An arginine at the end of a strand, beside a largely hydrophobic surface, marked the binding site on a type II toxin-antitoxin system PemK/MazF family toxin from Pannonibacter.

Target sequence: MAIKYPVKIKAAPKVGSLYWCSLHPEEHIHIPEFWKKRPVVIISRKNTLHGKVMILPITTDQDNENYENSIELSQGASDKINGKRCWVVCDHVMTVATSRLDFIHAKLPRLETAELAPILELMHSLLAGWC

Starting minibinder, 73 residues: SDLLMEYIESSYDDLAEGDLDDEMFALVARFAQKAAEIYEERALRQGDEEGLRRVRELKRQLARVIAERAAAQ

The two are predicted to dock like this:
């Protein structure tokens, strides 16, 4: 029987919403690293608070500046997180439990449709490789 | 293990829920339909009869929820 972790969010995630997402516990942490969290954008959900969601990770790793499968968020979109330059990694779709999600801010940030559209367009161009 | 099928199924649930505004509904619907077309082409190439049957059912469900939304406007 798998360990059941508490769900920290209060409502089923909506498409385009931004959350902190806890990384898998088996990932190595190099001290002084203490955060296993990264921002994610919700691309689909199972319409439950206690279920699974499909997400794309967001990173500040500047190796993504010229990576063909990443899209840099506009300043307006990145301000919804912390204002730093960041990229959505569109070839790294993941399904995670909603218990891995936590609020970024008290007011739930969400990408506008215009901000989400190019992310989905790029991700969609890669769908042939999904298995 | 089929992320593409999960995406299509979850997208249908999002559309059927009825809590998307018009702009977001149109975006989600467009990509769900595109994903379903990609899945269908793959299923045909691979002879995946079960997957083909499932995705064709989802395509009908997608078309229905989209038409119902348009009729409600």
């Amino acid at each position: 029987m798998a360990i059941k972790y508490p769900v920290k969010i209060k409502a089923a995630p909506k498409v385009g919403s931004l959350y902190w997402c806890s990384l898998h516990p088996e990932e190595h942490i190099h001290i002084p690293e203490f955060w296993k969290k990264r921002p994610v954008v919700i691309i689909s959900r199972k319409n439950t608070l206690h279920g699974k969601v499909m997400i794309l990770p967001i990173t500040t790793d500047q190796d993504n500046e010229n990576y063909e499968n990443s899209i840099e968020l506009s300043q307006g979109a990145s301000d919804k997180i912390n204002g730093k330059r960041c990229w959505v990694v569109c070839d790294h779709v993941m399904t995670v439990a909603t218990s891995r999600l936590d609020f970024i801010h008290a007011k739930l940030p969400r990408l506008e449709t215009a901000e989400l559209a190019p992310i989905l367009e790029l991700m969609h161009s890669l769908l042939a490789g999904w298995c | 293990s089929d992320l593409l099928m999960e995406y299509i199924e979850s997208s249908y649930d999002d559309l059927a829920e009825g809590d998307l505004d018009d702009e977001m509904f149109a975006l989600v619907a467009r990509f769900a339909q595109k994903a379903a077309e990609i899945y269908e082409e793959r299923a045909l190439r691979q002879g995946d009869e079960e997957g083909l049957r499932r995705v064709r059912e989802l395509k009908r469900q997608l078309a229905r929820v989209i038409a119902e939304r348009a009729a409600a406007q």

All structures and binding effects described here were computed, not measured.

The binder's first helix initially lay across target Ser44, Arg45 and Met54, while its second followed the target helix from Thr113 to His124. Each trial modified the best design so far, called the template.

## Trial 1: Positions 3, 23 and 28

With Leu3 to Lys, Glu23 to Lys and Val28 to Leu, interaction was predicted to be strongly disfavoured. Leu3 had rested against target Met54 and Trp130, Glu23 had met Thr113, and Val28 had grazed Val15. No reliable complex emerged. A charge on the hydrophobic patch may have been costly, but the substitutions were not separated.

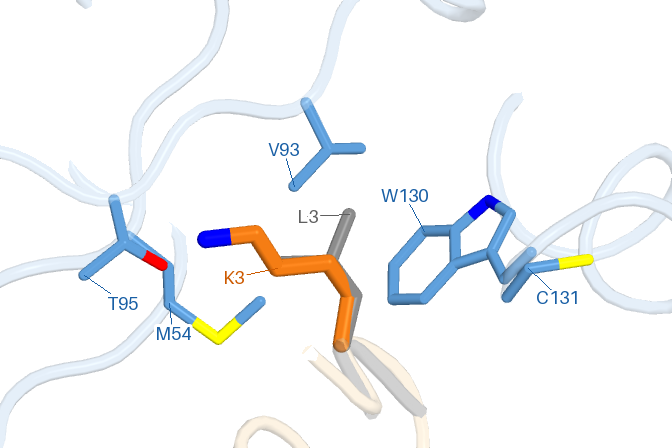
Leu3 to Lys, overlaid on the template's pose, with the old side chain gray, the new one orange, and target residues including Met54 and Trp130 blue. The close-ups each come from a single predicted structure, whose polar contacts are dashed; the description keeps to bonds found in a majority of the models.

## Trial 2: Positions 3, 10 and 34

By the model's reckoning, Leu3 to Pro, Ser10 to Phe and Lys34 to Leu made a far weaker binder. The original residues had touched target Met54 and Trp130, Ser44 and Arg45, and His124, respectively. The variant could not be placed confidently, perhaps because proline disturbed the start of the first helix.

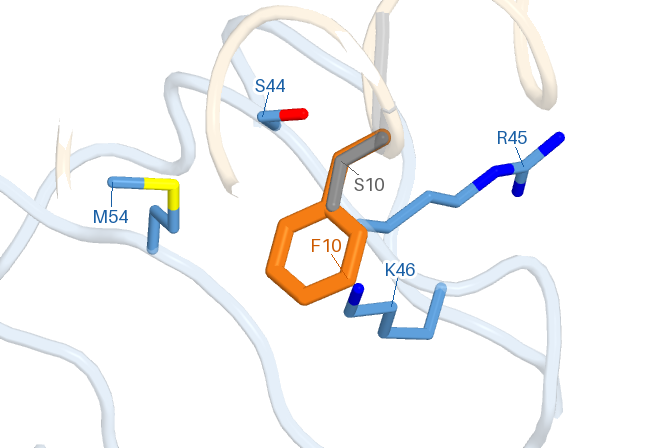
Ser10 to Phe, overlaid on the template's pose near target Ser44 and Arg45.

## Trial 3: Positions 14, 23 and 31

The computed outcome of Asp14 to Ser, Glu23 to Asp and Phe31 to Tyr was an improvement, and the variant became the template. Asp23 still met target Thr113, and Tyr31 kept the ring's place against Leu120, Glu121 and His124. Binder Met24 gained a backbone hydrogen bond to Thr113, but salt bridges from position 14 to target Arg45 and from binder Arg30 to Glu121 disappeared. These contacts did not readily explain the gain.

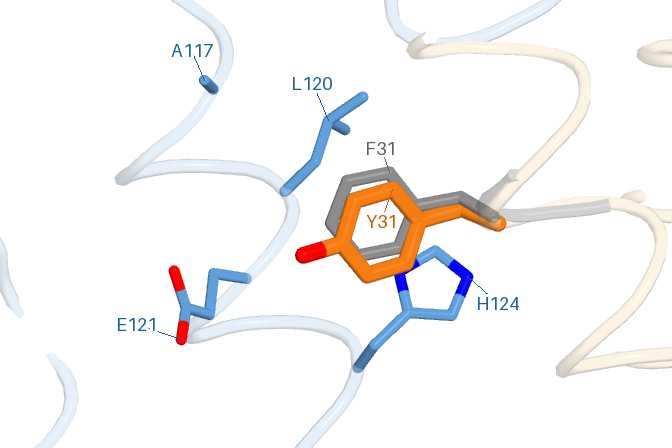
Phe31 to Tyr beside target Leu120, Glu121 and His124.

## Trial 4: Positions 6, 9 and 17

For Glu6 to Ile, Glu9 to Trp and Glu17 to Lys, the prediction was weakened binding. Ile6 stayed against target Met54 but could not hydrogen-bond to Thr95. Trp9 gave up a salt bridge to target Lys46 and found no lasting partner, while Lys17 traded one with Arg45 for contact with Asn47. Removing so much negative charge beside a basic segment probably hurt.

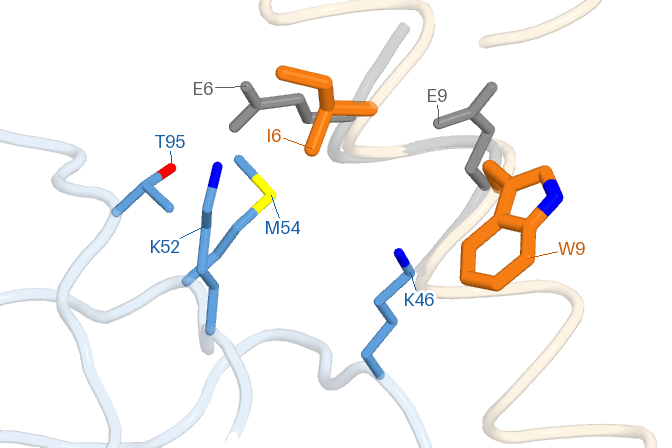
Glu6 to Ile and Glu9 to Trp near target Lys46, Met54 and Thr95.

## Trial 5: Positions 7, 19 and 23

Under Tyr7 to Gln, Asp19 to Gln and Asp23 to Pro, modelled interaction was heavily disfavoured, with no dependable binding geometry. Tyr7 had nestled among target Ile43, Met54, Met123 and Trp130. Asp19, in the binder's loop, had paired with Lys14 and Arg45, and Asp23 had touched Thr113. Losing the ring, losing charge or introducing proline could each have contributed.

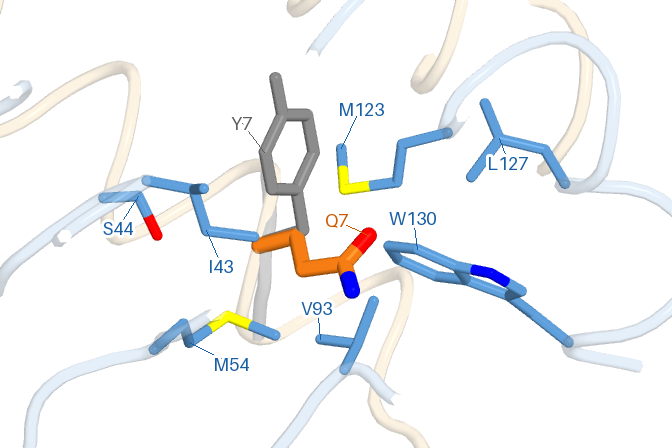
Tyr7 to Gln, overlaid on the template's pose among target Ile43, Met54, Met123 and Trp130.

## Trial 6: Positions 6, 24 and 27

The model judged the variant with Glu6 to Leu, Met24 to Gln and Leu27 to Thr a much weaker binder and left its placement uncertain. Met24 and Leu27 had together covered target Thr113, Leu116, Ala117 and Leu120. Polar replacements presumably suited this mostly nonpolar face poorly, and leucine could not reproduce Glu6's hydrogen bond to target Thr95.

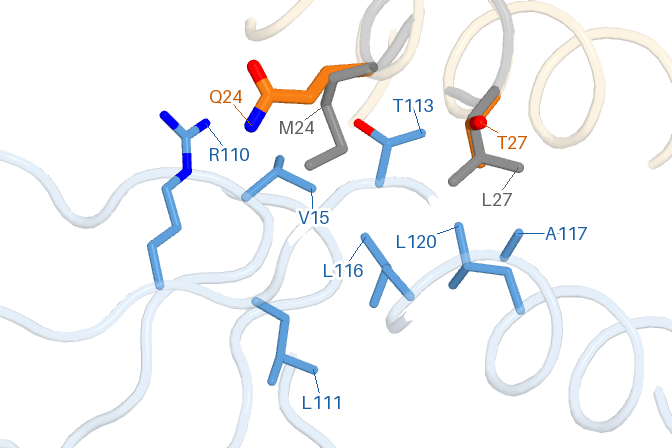
Met24 to Gln and Leu27 to Thr, overlaid on the template's pose near target Thr113, Leu116 and Leu120.

## Trial 7: Position 17

The predicted result of Glu17 to Ala was a gain in engagement, and the substitution was carried forward. At the end of the first helix, glutamate had formed a salt bridge with target Arg45, which alanine only brushed. Binder Glu6 added packing against target Thr95. The bridge may not have repaid the cost of desolvating and immobilizing its partners.

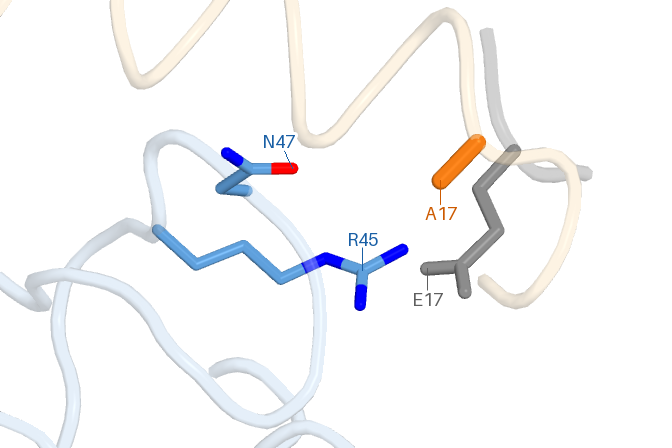
Glu17 to Ala beside target Arg45 and Asn47.

## Trial 8: Position 4

For Leu4 to Met, computed binding was essentially unchanged, so leucine stayed. Methionine kept the contact with target Leu127 and reached Cys131, as did binder Arg42. Either hydrophobic side chain seemed adequate at position 4.

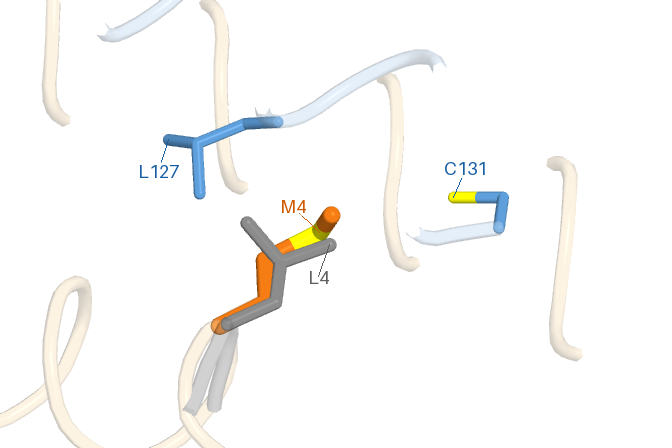
Leu4 to Met beside target Leu127 and Cys131.

## Trial 9: Positions 3, 13 and 19

With Leu3 to His, Asp13 to Ser and Asp19 to Pro, interaction was expected to be sharply disfavoured. In the template these positions had met target Val93, Lys46 and Arg45, respectively, the last through a salt bridge. The variant found no convincing fit, possibly because it shed both a nonpolar contact and acids facing basic residues.

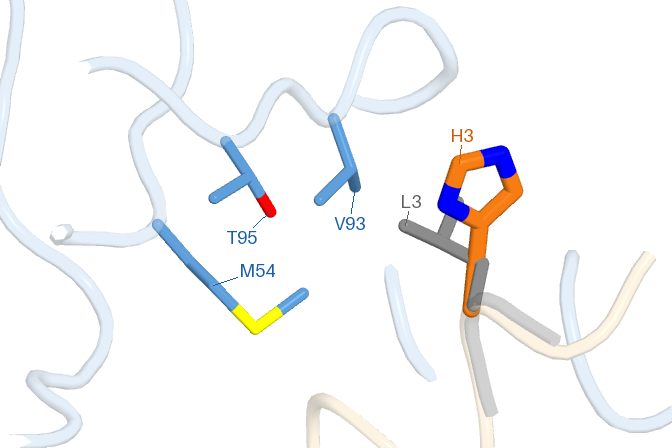
Leu3 to His, overlaid on the template's pose near target Met54, Val93 and Thr95.

## Trial 10: Position 6

By the model's estimate, Glu6 to Arg made a weaker binder. Arginine preserved the hydrogen bond to target Thr95 but lost packing against Lys46, Met54 and Thr95, and binder Leu4 lost contact with Leu127. A positive charge near Lys46 was plausibly unwelcome.

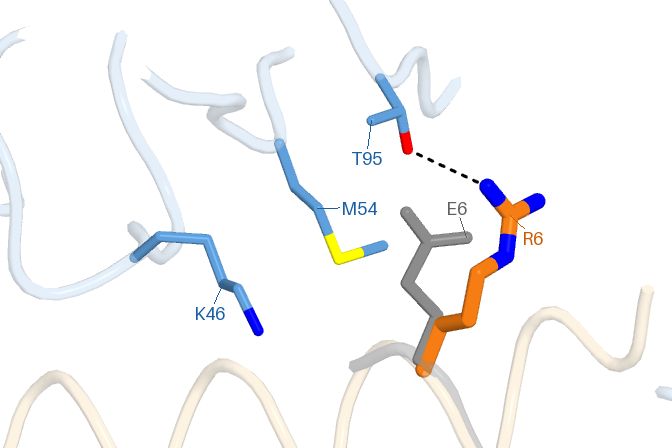
Glu6 to Arg beside target Lys46, Met54 and Thr95.

## Trial 11: Position 10

Ser10 to Phe alone brought no appreciable change in predicted engagement and was not kept. Serine had contacted target Ser44, Arg45 and Lys46. The ring also reached Lys52, Val53, Met54 and Thr95, while binder Leu3 lost Val93. This tolerance suggested that the other substitutions were behind the loss in trial 2, although the template differed.

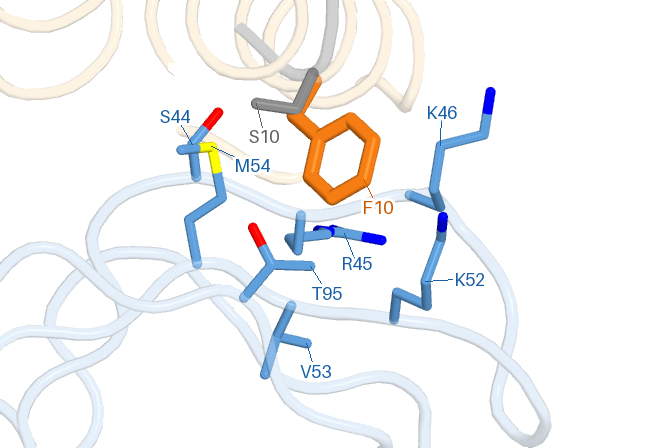
Ser10 to Phe among target Ser44, Lys46, Lys52 and Met54.

## Trial 12: Positions 3, 7 and 35

For Leu3 to Phe, Tyr7 to His and Ala35 to Lys, the prediction was greatly weakened binding, without a trustworthy complex. Leu3 had touched target Val93, and Ala35 had only skimmed His124. Tyr7 had lain against target Ile43, Met54 and Met123, making the smaller, more polar histidine a plausible but unproven cause.

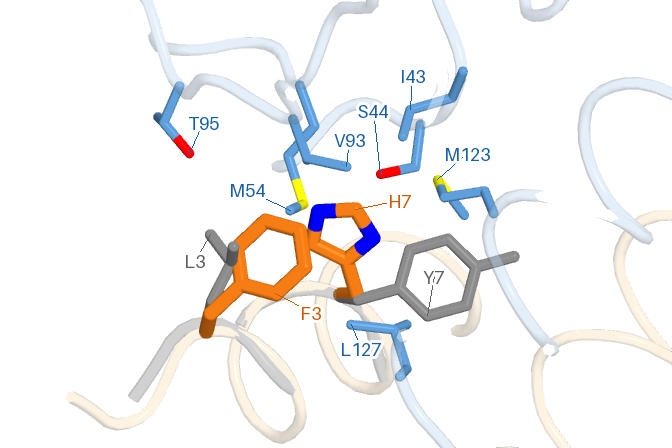
Tyr7 to His and Leu3 to Phe, overlaid on the template's pose near target Met54, Val93 and Met123.

## Trial 13: Position 31

Under the reversion Tyr31 to Phe, modelled interaction was practically unaffected, and tyrosine remained. Both rings lay against target Leu120, Glu121 and His124, and binder Arg30 regained its salt bridge to Glu121. The hydroxyl appeared dispensable, and so was unlikely to explain trial 3.

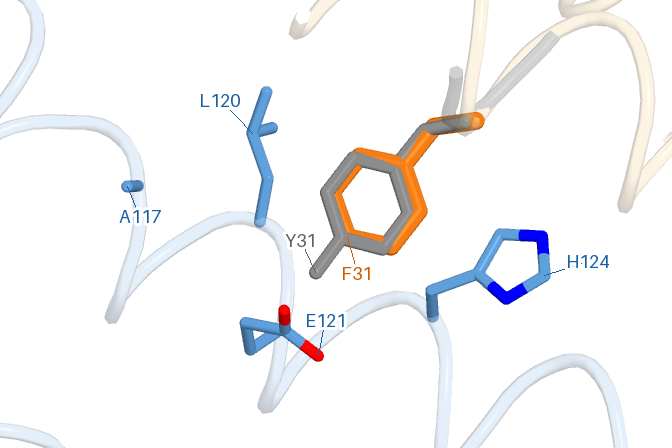
Tyr31 to Phe beside target Leu120, Glu121 and His124.

## Trial 14: Position 10

The model rated the Ser10 to Tyr variant about as good a binder as the template, which was retained. Tyrosine extended to target Lys52, Val53 and Met54 but surrendered the hydrogen bond to Ser44. Binder Leu3 and Glu6 also lost some packing, perhaps offsetting the larger footprint.

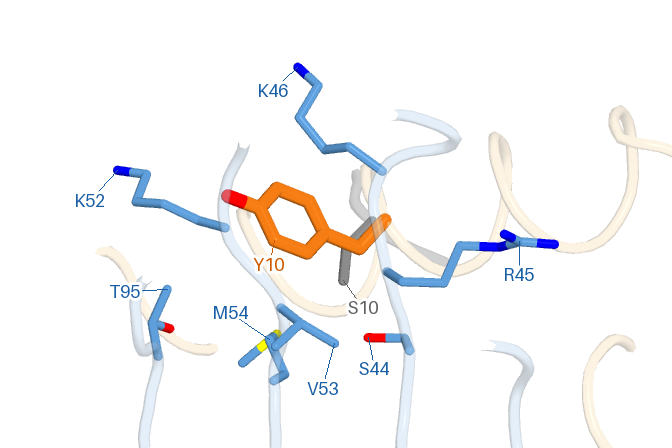
Ser10 to Tyr among target Ser44, Lys52, Val53 and Met54.

## Trial 15: Positions 7, 10 and 38

The computed effect of Tyr7 to Phe, Ser10 to Ala and Ile38 to Ser was an improvement, and all three entered the template. Phe7 kept target Met54 and Met123 while exchanging Ile43 for Ser44. Binder Ala10 and Ser11 made backbone hydrogen bonds to Ser44. On the second helix, Ser38 replaced packing against target Ala128 and Cys131 with a hydrogen bond to His124. The first helix may have seated more closely, though no single substitution could be credited.

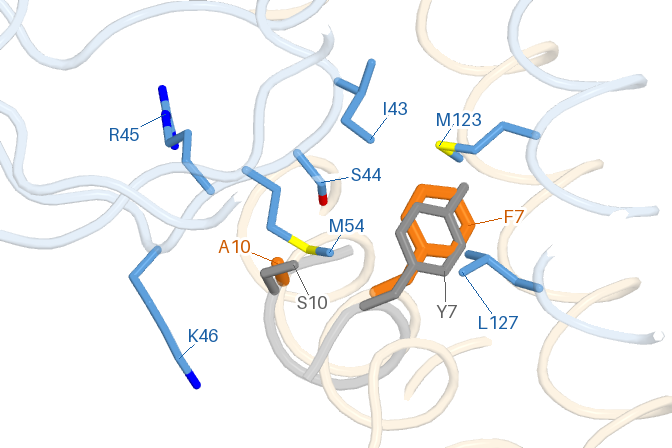
Tyr7 to Phe and Ser10 to Ala near target Ser44, Met54 and Met123.

## Trial 16: Position 31

For Tyr31 to Gly, predicted binding was severely weakened. Tyrosine had covered target Leu120, Glu121 and His124 and hydrogen-bonded to Glu121, whereas glycine scarcely reached His124. The first helix also lost its backbone hydrogen bonds to target Ser44. The ring probably braced the wider interface, and glycine may additionally have loosened its own helix.

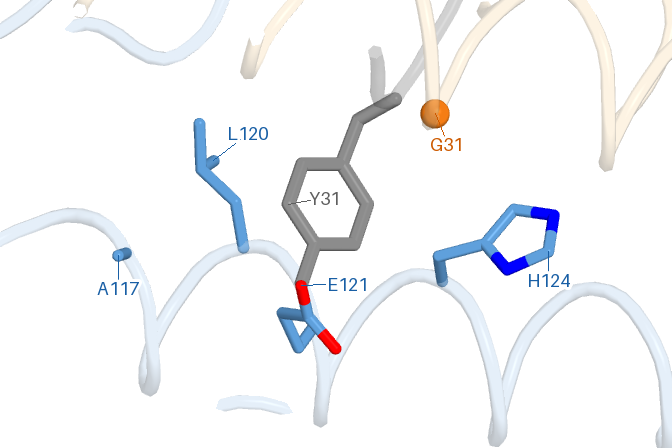
Tyr31 to Gly beside target Leu120, Glu121 and His124.

## Trial 17: Positions 10, 14 and 42

With Ala10 to Gln, Ser14 to Asn and Arg42 to Val, interaction was predicted to be little affected, and the template stood. Gln10 lost the backbone hydrogen bond to target Ser44 but bonded to the backbone of Arg45, a role that position 14 relinquished. Val42 touched target Cys131 as arginine had. The exchanges apparently balanced.

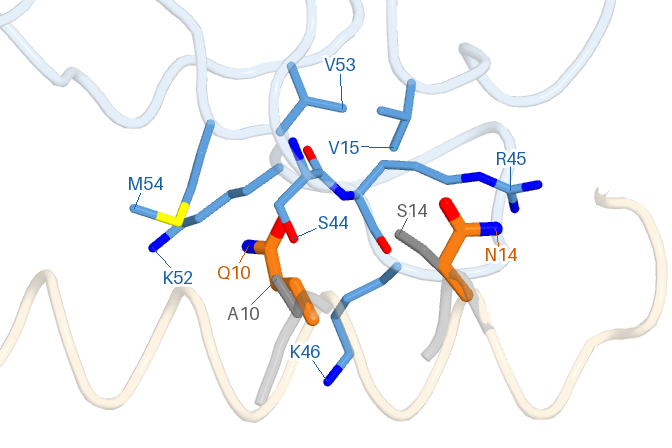
Ala10 to Gln and Ser14 to Asn near target Ser44, Arg45 and Lys46.

## Trial 18: Positions 4, 7 and 9

By the model's account, Leu4 to Phe, Phe7 to Arg and Glu9 to Trp produced a far weaker binder with no well-defined placement. Leu4 had contacted target Leu127 and Cys131, while Glu9 had hardly met Lys46. Putting a charge where Phe7 had lain against target Met54 and Met123 seemed the likeliest fault, though it was not tested alone.

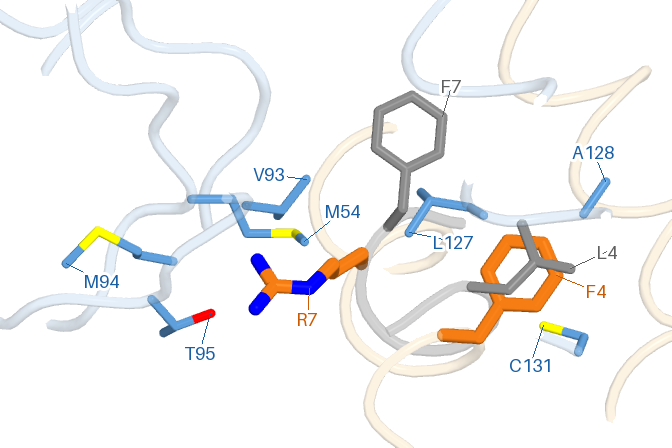
Phe7 to Arg and Leu4 to Phe, overlaid on the template's pose near target Met54, Leu127 and Cys131.

## What the predictions favoured

The best design came from trial 15 and was predicted to bind far better than the starting one, with a confidently modelled interface. It carried Tyr7 to Phe, Ser10 to Ala, Asp14 to Ser, Glu17 to Ala, Glu23 to Asp, Phe31 to Tyr and Ile38 to Ser.

Final sequence: SDLLMEFIEASYDSLAAGDLDDDMFALVARYAQKAAESYEERALRQGDEEGLRRVRELKRQLARVIAERAAAQ

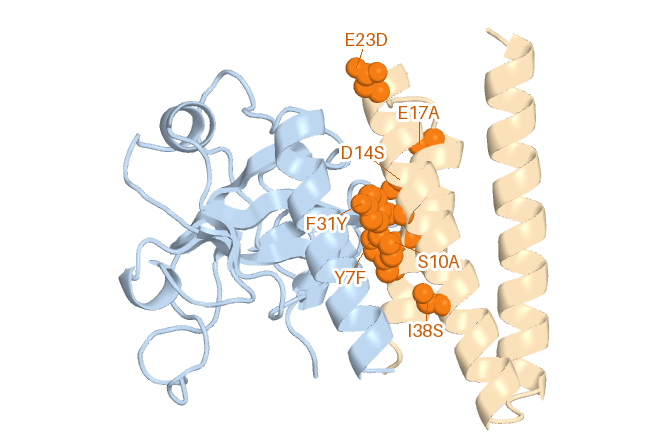
The final complex, with the target pale blue, the binder pale orange, and side chains that differ from the start as orange spheres.

The predictions favoured an aromatic anchor on each contacting helix: Phe or Tyr at binder position 31 against target Leu120, Glu121 and His124, and at position 7 against Met54 and Met123. Hydrophobic residues at 3, 4, 24 and 27 completed the packing, although the evidence for 3, 7, 24 and 27 came only from combined substitutions.

Near the target's basic residues, the preferred binder kept Glu6 and Asp19, yet Ala outperformed Glu at 17, so not every salt bridge was worth having. Position 10, facing target Ser44, accepted small or large side chains without rewarding bulk. The predictions argued directly against Gly at 31 and Arg at 6, and more tentatively against polar or charged replacements at 3, 7, 24 and 27 and prolines at the interface.